The binder covers a helical surface of the metal-binding protein SmbP from Methylomonas, where a patch of valine and isoleucine lies among acidic residues, lysines and histidines. The starting design is an 83-residue minibinder that meets this surface with its second and third helices and the loop between them.

Target sequence: MKIVSNPLIGLGGAMLLSVYTCNVQAADSHFALALEHANAAGSAGDVKSIVDHADEAKVHIIVIEEHMKASLKSLDAAIGHAKQGHADLAKKSSEDAVSHLNSAK

Starting binder sequence: SEEEREERERRERAIRKLEARVEAALAELEAIPPSASEADVQLRIVDRVAPIFEGNPEALERLRRLRERFERAKREAEEREAQ

Co-folded model of the target and the binder:
Amino acid sequence: MKIVSNPLIGLGGAMLLSVYTCNVQAADSHFALALEHANAAGSAGDVKSIVDHADEAKVHIIVIEEHMKASLKSLDAAIGHAKQGHADLAKKSSEDAVSHLNSAK
Amino acid sequence: SEEEREERERRERAIRKLEARVEAALAELEAIPPSASEADVQLRIVDRVAPIFEGNPEALERLRRLRERFERAKREAEEREAQ
């Protein structure tokens, strides 16, 4: 029912949204780049290539890891604020978690 | 065998594609817009990746400048909140 209730998607809008979404998902995400470099490290035939690709993968993994940690902290804060009846702070903390999850991509 | 040669050639093409992007991760870090709300995370990222670039003075200088950009955004936001 969520899909049916979305009036902003028309015939042309649905096609454009699909193309836009595919392009965004195919672009240089930290996860995709980490995976590509880790695969390259596993396939490399020399020490320098293995180290270079592993180092590139590690940079992207560190970005993901730090934002994932921050997202968990933000969600813990949101739960705490909600339990205390602080709705505005819970909303802000939830928005912070979403921002971190988007930054981890 | 022909299967081994074809797999090796696929791997070599994939490696050449990624080698053309050597240090591309550093450029992507530099493209991250500074954010006051994420500044502590951005600074930790810089500090954690810096050892990976040890032995590369140019990369370490770029990371130092990036760290300063993140710190500046944090300080400017704190000053606006204090007004």

All structures and binding effects described here are computed, and confirming them would take experiments. Each step applies one edit to the parent, meaning the best design up to that point.

## Step 1: R48Q

Binder Arg48, in helix 3, rests against target Ile62 and Glu66 and forms salt bridges with Glu65 and Glu66, close to the like-charged Lys69. R48Q gives a far worse predicted binder. The variant cannot be placed reliably on the target, probably because neutral glutamine cannot maintain the charge pairing.

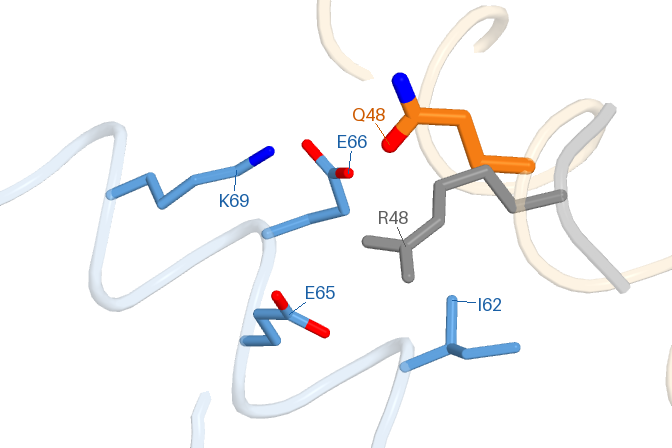
R48Q is shown with the old side chain in gray, the new one in orange, and target Ile62, Glu65, Glu66 and Lys69 in blue. Only one of the repeated predictions is pictured each time, with dashes for its possible hydrogen bonds; the text follows the consensus of the predictions, so the two can differ.

## Step 2: E38R

Glu38, in the binder's loop, hydrogen-bonds to target Ser99 and Ser103 and lies against His100. E38R seems to hurt predicted binding severely. No dependable model of the complex emerges. Arginine is longer and donates hydrogen bonds, so it likely cannot replace a carboxylate that accepts them from serine.

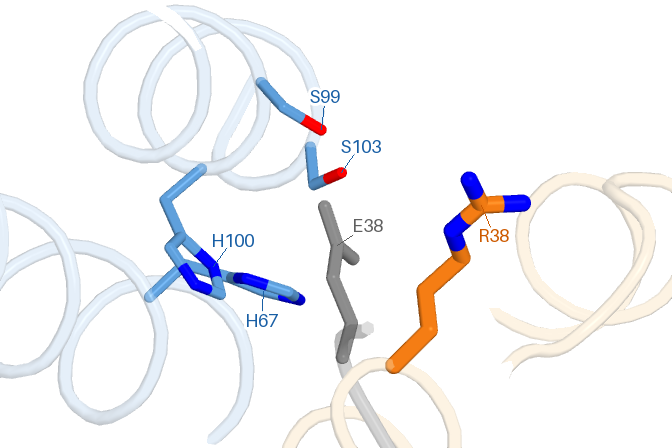
E38R is shown with target His67, Ser99, His100 and Ser103.

## Step 3: R48W

R48W puts a bulky aromatic ring in place of the binder arginine paired with target Glu65 and Glu66. Predicted affinity is far lower than the parent's. The binder's placement is uncertain, suggesting that extra nonpolar surface does not compensate for the missing charge.

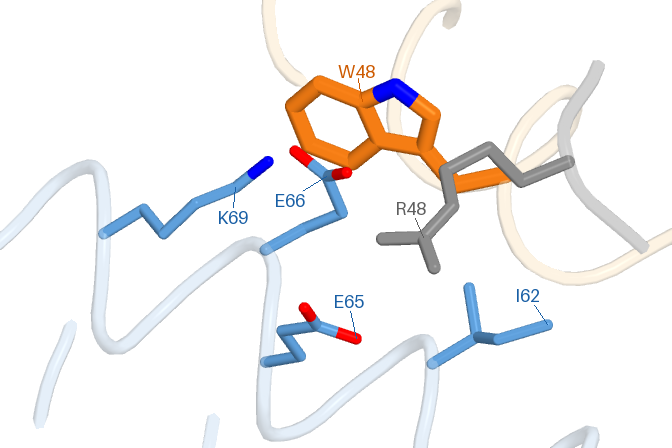
R48W appears beside target Ile62, Glu65, Glu66 and Lys69.

## Step 4: I52W

Binder Ile52, in helix 3, touches target Asp55, Lys58 and Val59. The I52W variant is predicted to bind more weakly than the parent. Tryptophan contacts target Lys58, Val59 and Ile62, and the binder shifts. Binder Arg21 gains a salt bridge to target Asp55, but binder Ala25 and Val49 lose target Val59, and binder Val41 loses target His100. The ring seems too large for the original fit.

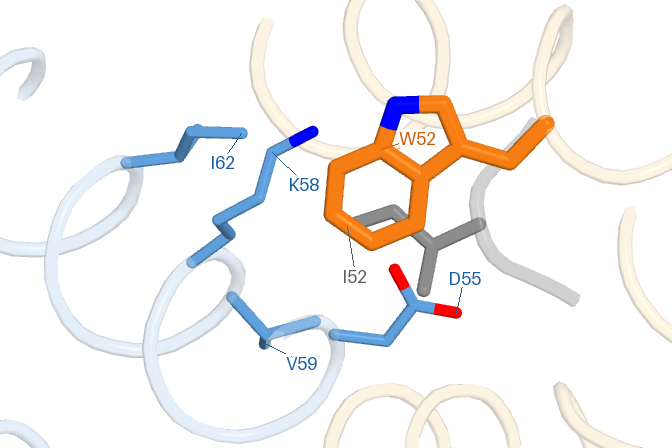
I52W is shown with target Asp55, Lys58, Val59 and Ile62.

## Step 5: E28S

Binder Glu28, in helix 2, only grazes target Leu33 and His60. E28S gives a better predicted binder and is carried forward. Serine touches the same residues just as lightly. Elsewhere, binder Leu18 and Arg21 gain contact with target Lys48 and His53, respectively, while binder Ala25 loses target Val59. The local contacts do not explain the gain, though removing a negative charge near an acidic surface may help.

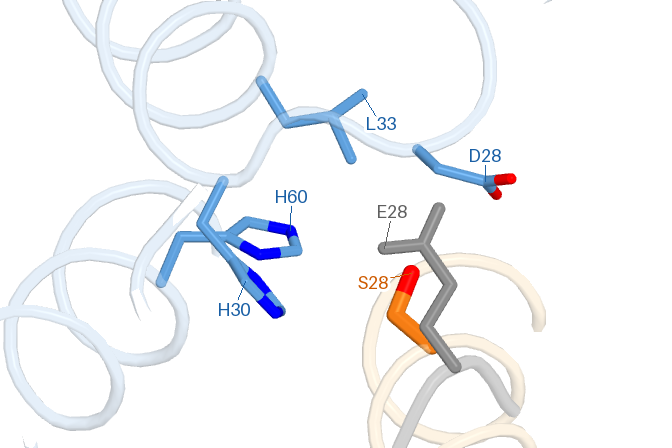
E28S appears beside target Asp28, His30, Leu33 and His60.

## Step 6: V49M

Binder Val49, in helix 3, sits against target Val59 and Ile62. V49M appears to damage predicted binding badly. The variant has no trustworthy bound arrangement. Methionine is also nonpolar, so its greater length or lack of branching is the likelier problem.

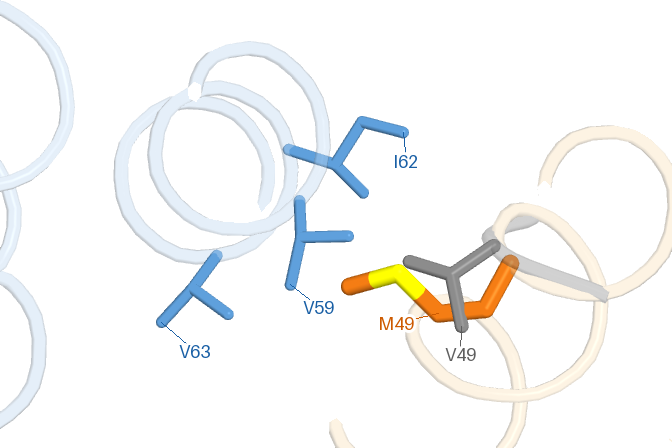
V49M is shown with target Val59, Ile62 and Val63.

## Step 7: E38Y

E38Y replaces the binder glutamate that engages target Ser99, His100 and Ser103. Computed affinity falls far below the parent's. The complex is too uncertain to assign contacts. Like arginine, tyrosine adds bulk and removes the carboxylate, which points to a need for a smaller, acidic group.

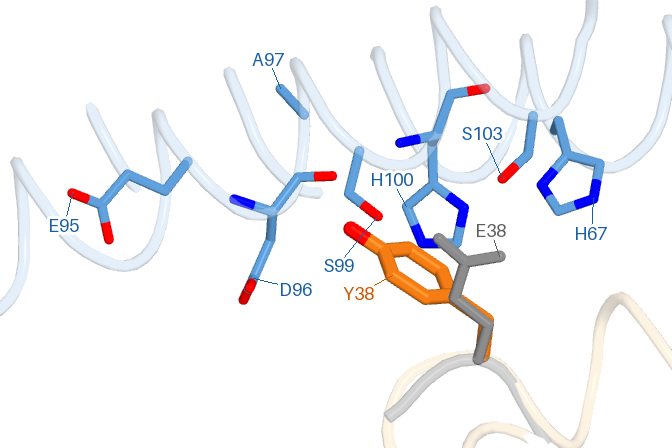
E38Y appears among target residues including His67, Ser99, His100 and Ser103.

## Step 8: A25N

Binder Ala25, in helix 2, lies against target Glu56 and makes a backbone hydrogen bond to it. The A25N variant is expected to bind more weakly than the parent. Asparagine touches target Val59 instead, and binder Leu18, Arg21 and Leu29 lose their respective contacts with target Lys48, His53 and Val59. A larger polar side chain may keep helix 2 from settling closely.

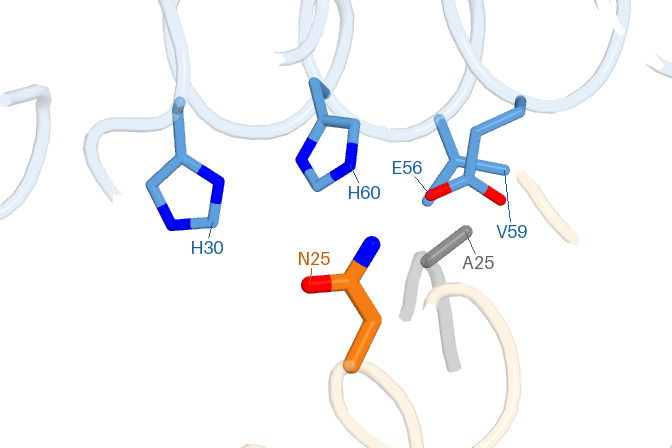
A25N is shown with target His30, Glu56, Val59 and His60.

## Step 9: V49L

V49L adds one carbon to the binder side chain that meets target Val59 and Ile62. The result is a far worse predicted binder. Leucine keeps those neighbors, but the binder moves, losing the Ala25 backbone hydrogen bond and the packing of its Leu18 and Arg21. Together with V49M, this suggests that the site has room only for a compact side chain.

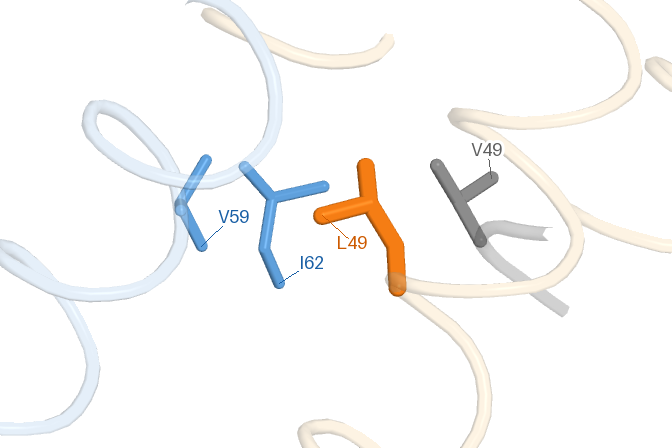
V49L appears beside target Val59 and Ile62.

## Step 10: R21P

Binder Arg21, near the start of helix 2, rests on target His53. R21P seems to help predicted binding and joins E28S in the parent. Proline only brushes target Asp52, His53 and Glu56, while binder Ala25 regains target Val59. Proline is often tolerated in a helix's first turn, and its rigidity may steady this segment.

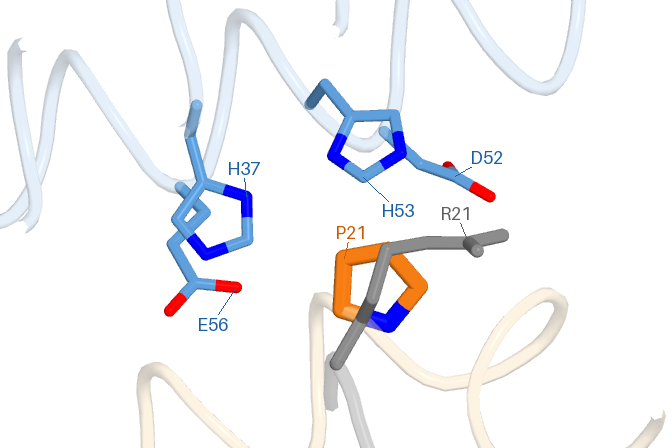
R21P is shown with target His37, Asp52, His53 and Glu56.

## Step 11: E19S

Binder Glu19, in the loop before helix 2, has no lasting contact with the target. With E19S, predicted affinity is higher than the parent's, and the edit is kept. Serine hydrogen-bonds to target Asp52, which binder Val22 now also touches, while binder Ile52 loses target Val59. A short hydrogen-bond donor plausibly suits the aspartate better than another negative charge does.

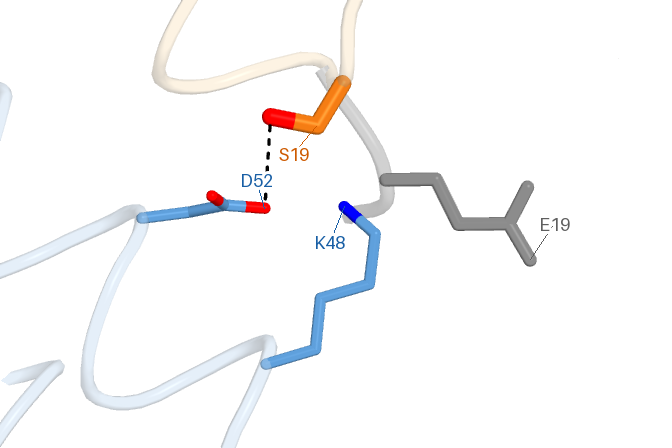
E19S appears beside target Lys48 and Asp52.

## Step 12: R48W

R48W is now applied to the parent carrying E28S, R21P and E19S, where binder Arg48 still pairs with target Glu65 and Glu66. The variant is predicted to bind far more weakly. Again no reliable placement is found, so the gains around helix 2 apparently cannot replace the salt bridges.

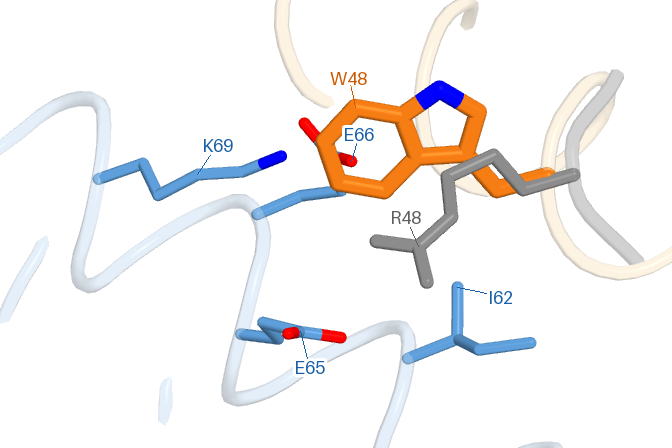
R48W is shown with target Ile62, Glu65, Glu66 and Lys69.

## Step 13: A24G

Binder Ala24, in helix 2, makes only glancing contact with target Glu56. A24G brings essentially no change in predicted binding, and the parent stands. Glycine is equally peripheral, so the methyl group probably contributes little to the interface.

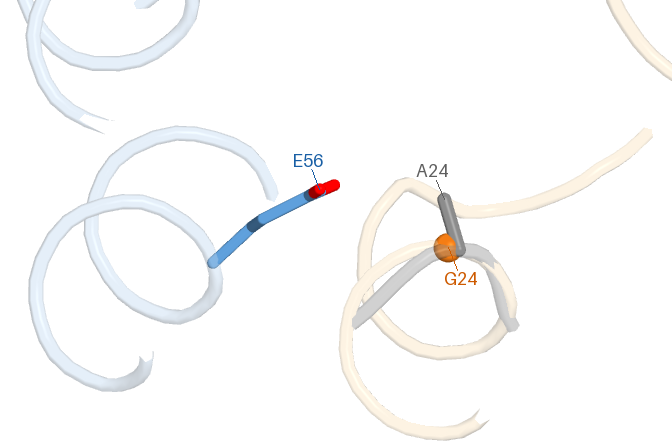
A24G appears beside target Glu56.

## Step 14: V22M

Binder Val22, in helix 2, lies against target Asp52. V22M seems not to matter for predicted binding and is not kept. Methionine reaches target Asp55 as well as Asp52, while binder Ser19 and Ile52 gain packing against target Asp52 and Val59, respectively. Added nonpolar contact with charged residues may be worth little.

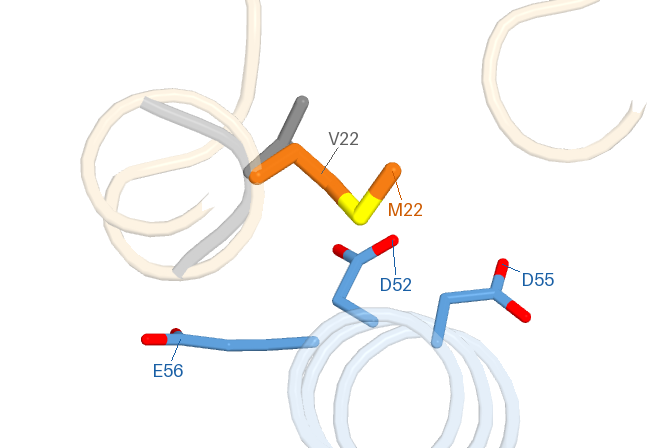
V22M is shown with target Asp52, Asp55 and Glu56.

## Step 15: P21Q

In the current parent, binder Pro21 sits against target Asp52 and His53. With P21Q, computed affinity is lower. Glutamine keeps those contacts and binder Ile52 regains target Val59, but binder Val22 loses target Asp52. Proline thus outranks both arginine and glutamine, consistent with a benefit from its constrained backbone.

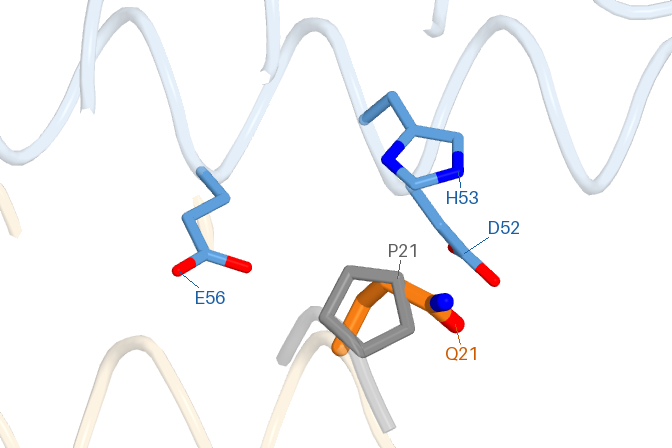
P21Q appears beside target Asp52, His53 and Glu56.

## Step 16: S19K

Binder Ser19 hydrogen-bonds to target Asp52. The S19K variant is predicted to bind more weakly than the parent. Lysine finds no steady partner, and binder Val22 loses target Asp52, although binder Ile52 regains target Val59. Long side chains of either charge trail serine, so a short, well-placed hydroxyl seems to be what counts.

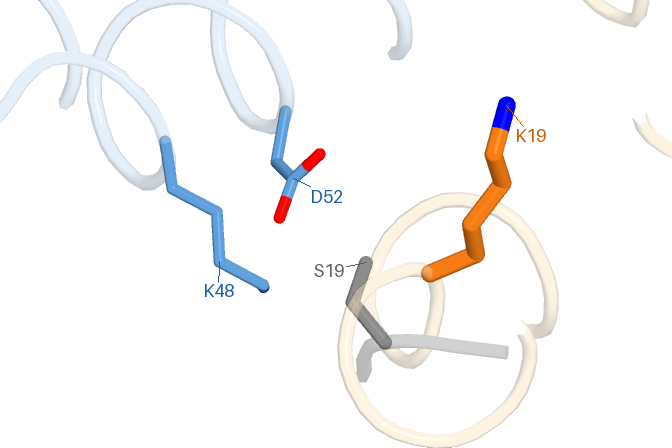
S19K is shown with target Lys48 and Asp52.

## The best design

The best design carries E19S, R21P and E28S, and its predicted binding is far better than that of the starting design. Its interface is modelled with confidence.

Final binder sequence: SEEEREERERRERAIRKLSAPVEAALASLEAIPPSASEADVQLRIVDRVAPIFEGNPEALERLRRLRERFERAKREAEEREAQ

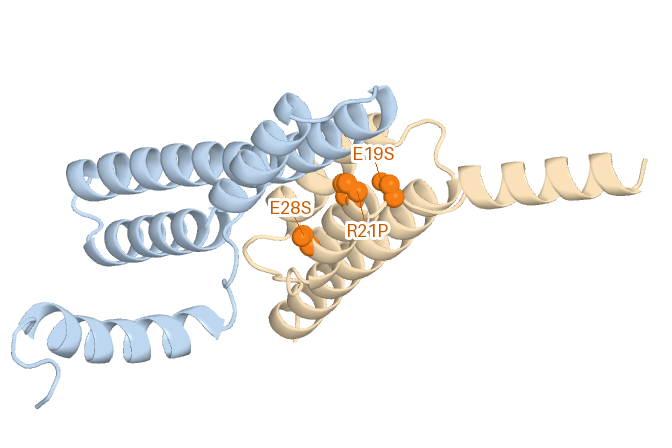
The final complex shows the target in pale blue and the binder in pale orange, with side chains that differ from the start as orange spheres.

## What the target wants from a binder

The predictions favor compact nonpolar side chains over target Val59, Ile62 and Val63. Binder Val49 is especially sensitive to enlargement, and isoleucine is preferred to tryptophan at nearby position 52. Binder Leu29, Ile45 and Phe53 also cover this patch, although no edit tests them.

Around the patch, the favored polar anchors are binder Arg48, paired with target Glu65 and Glu66, and binder Glu38, hydrogen-bonded to target Ser99 and Ser103. In and just before binder helix 2, the predictions prefer small or rigid residues: Ser19 to bond with target Asp52, then binder Pro21, Ala25 and Ser28. Binder positions 22 and 24 tolerate the edits tried.

The predictions argue against replacing either polar anchor, adding bulk at binder positions 25, 49 or 52, or placing a long charged side chain at position 19.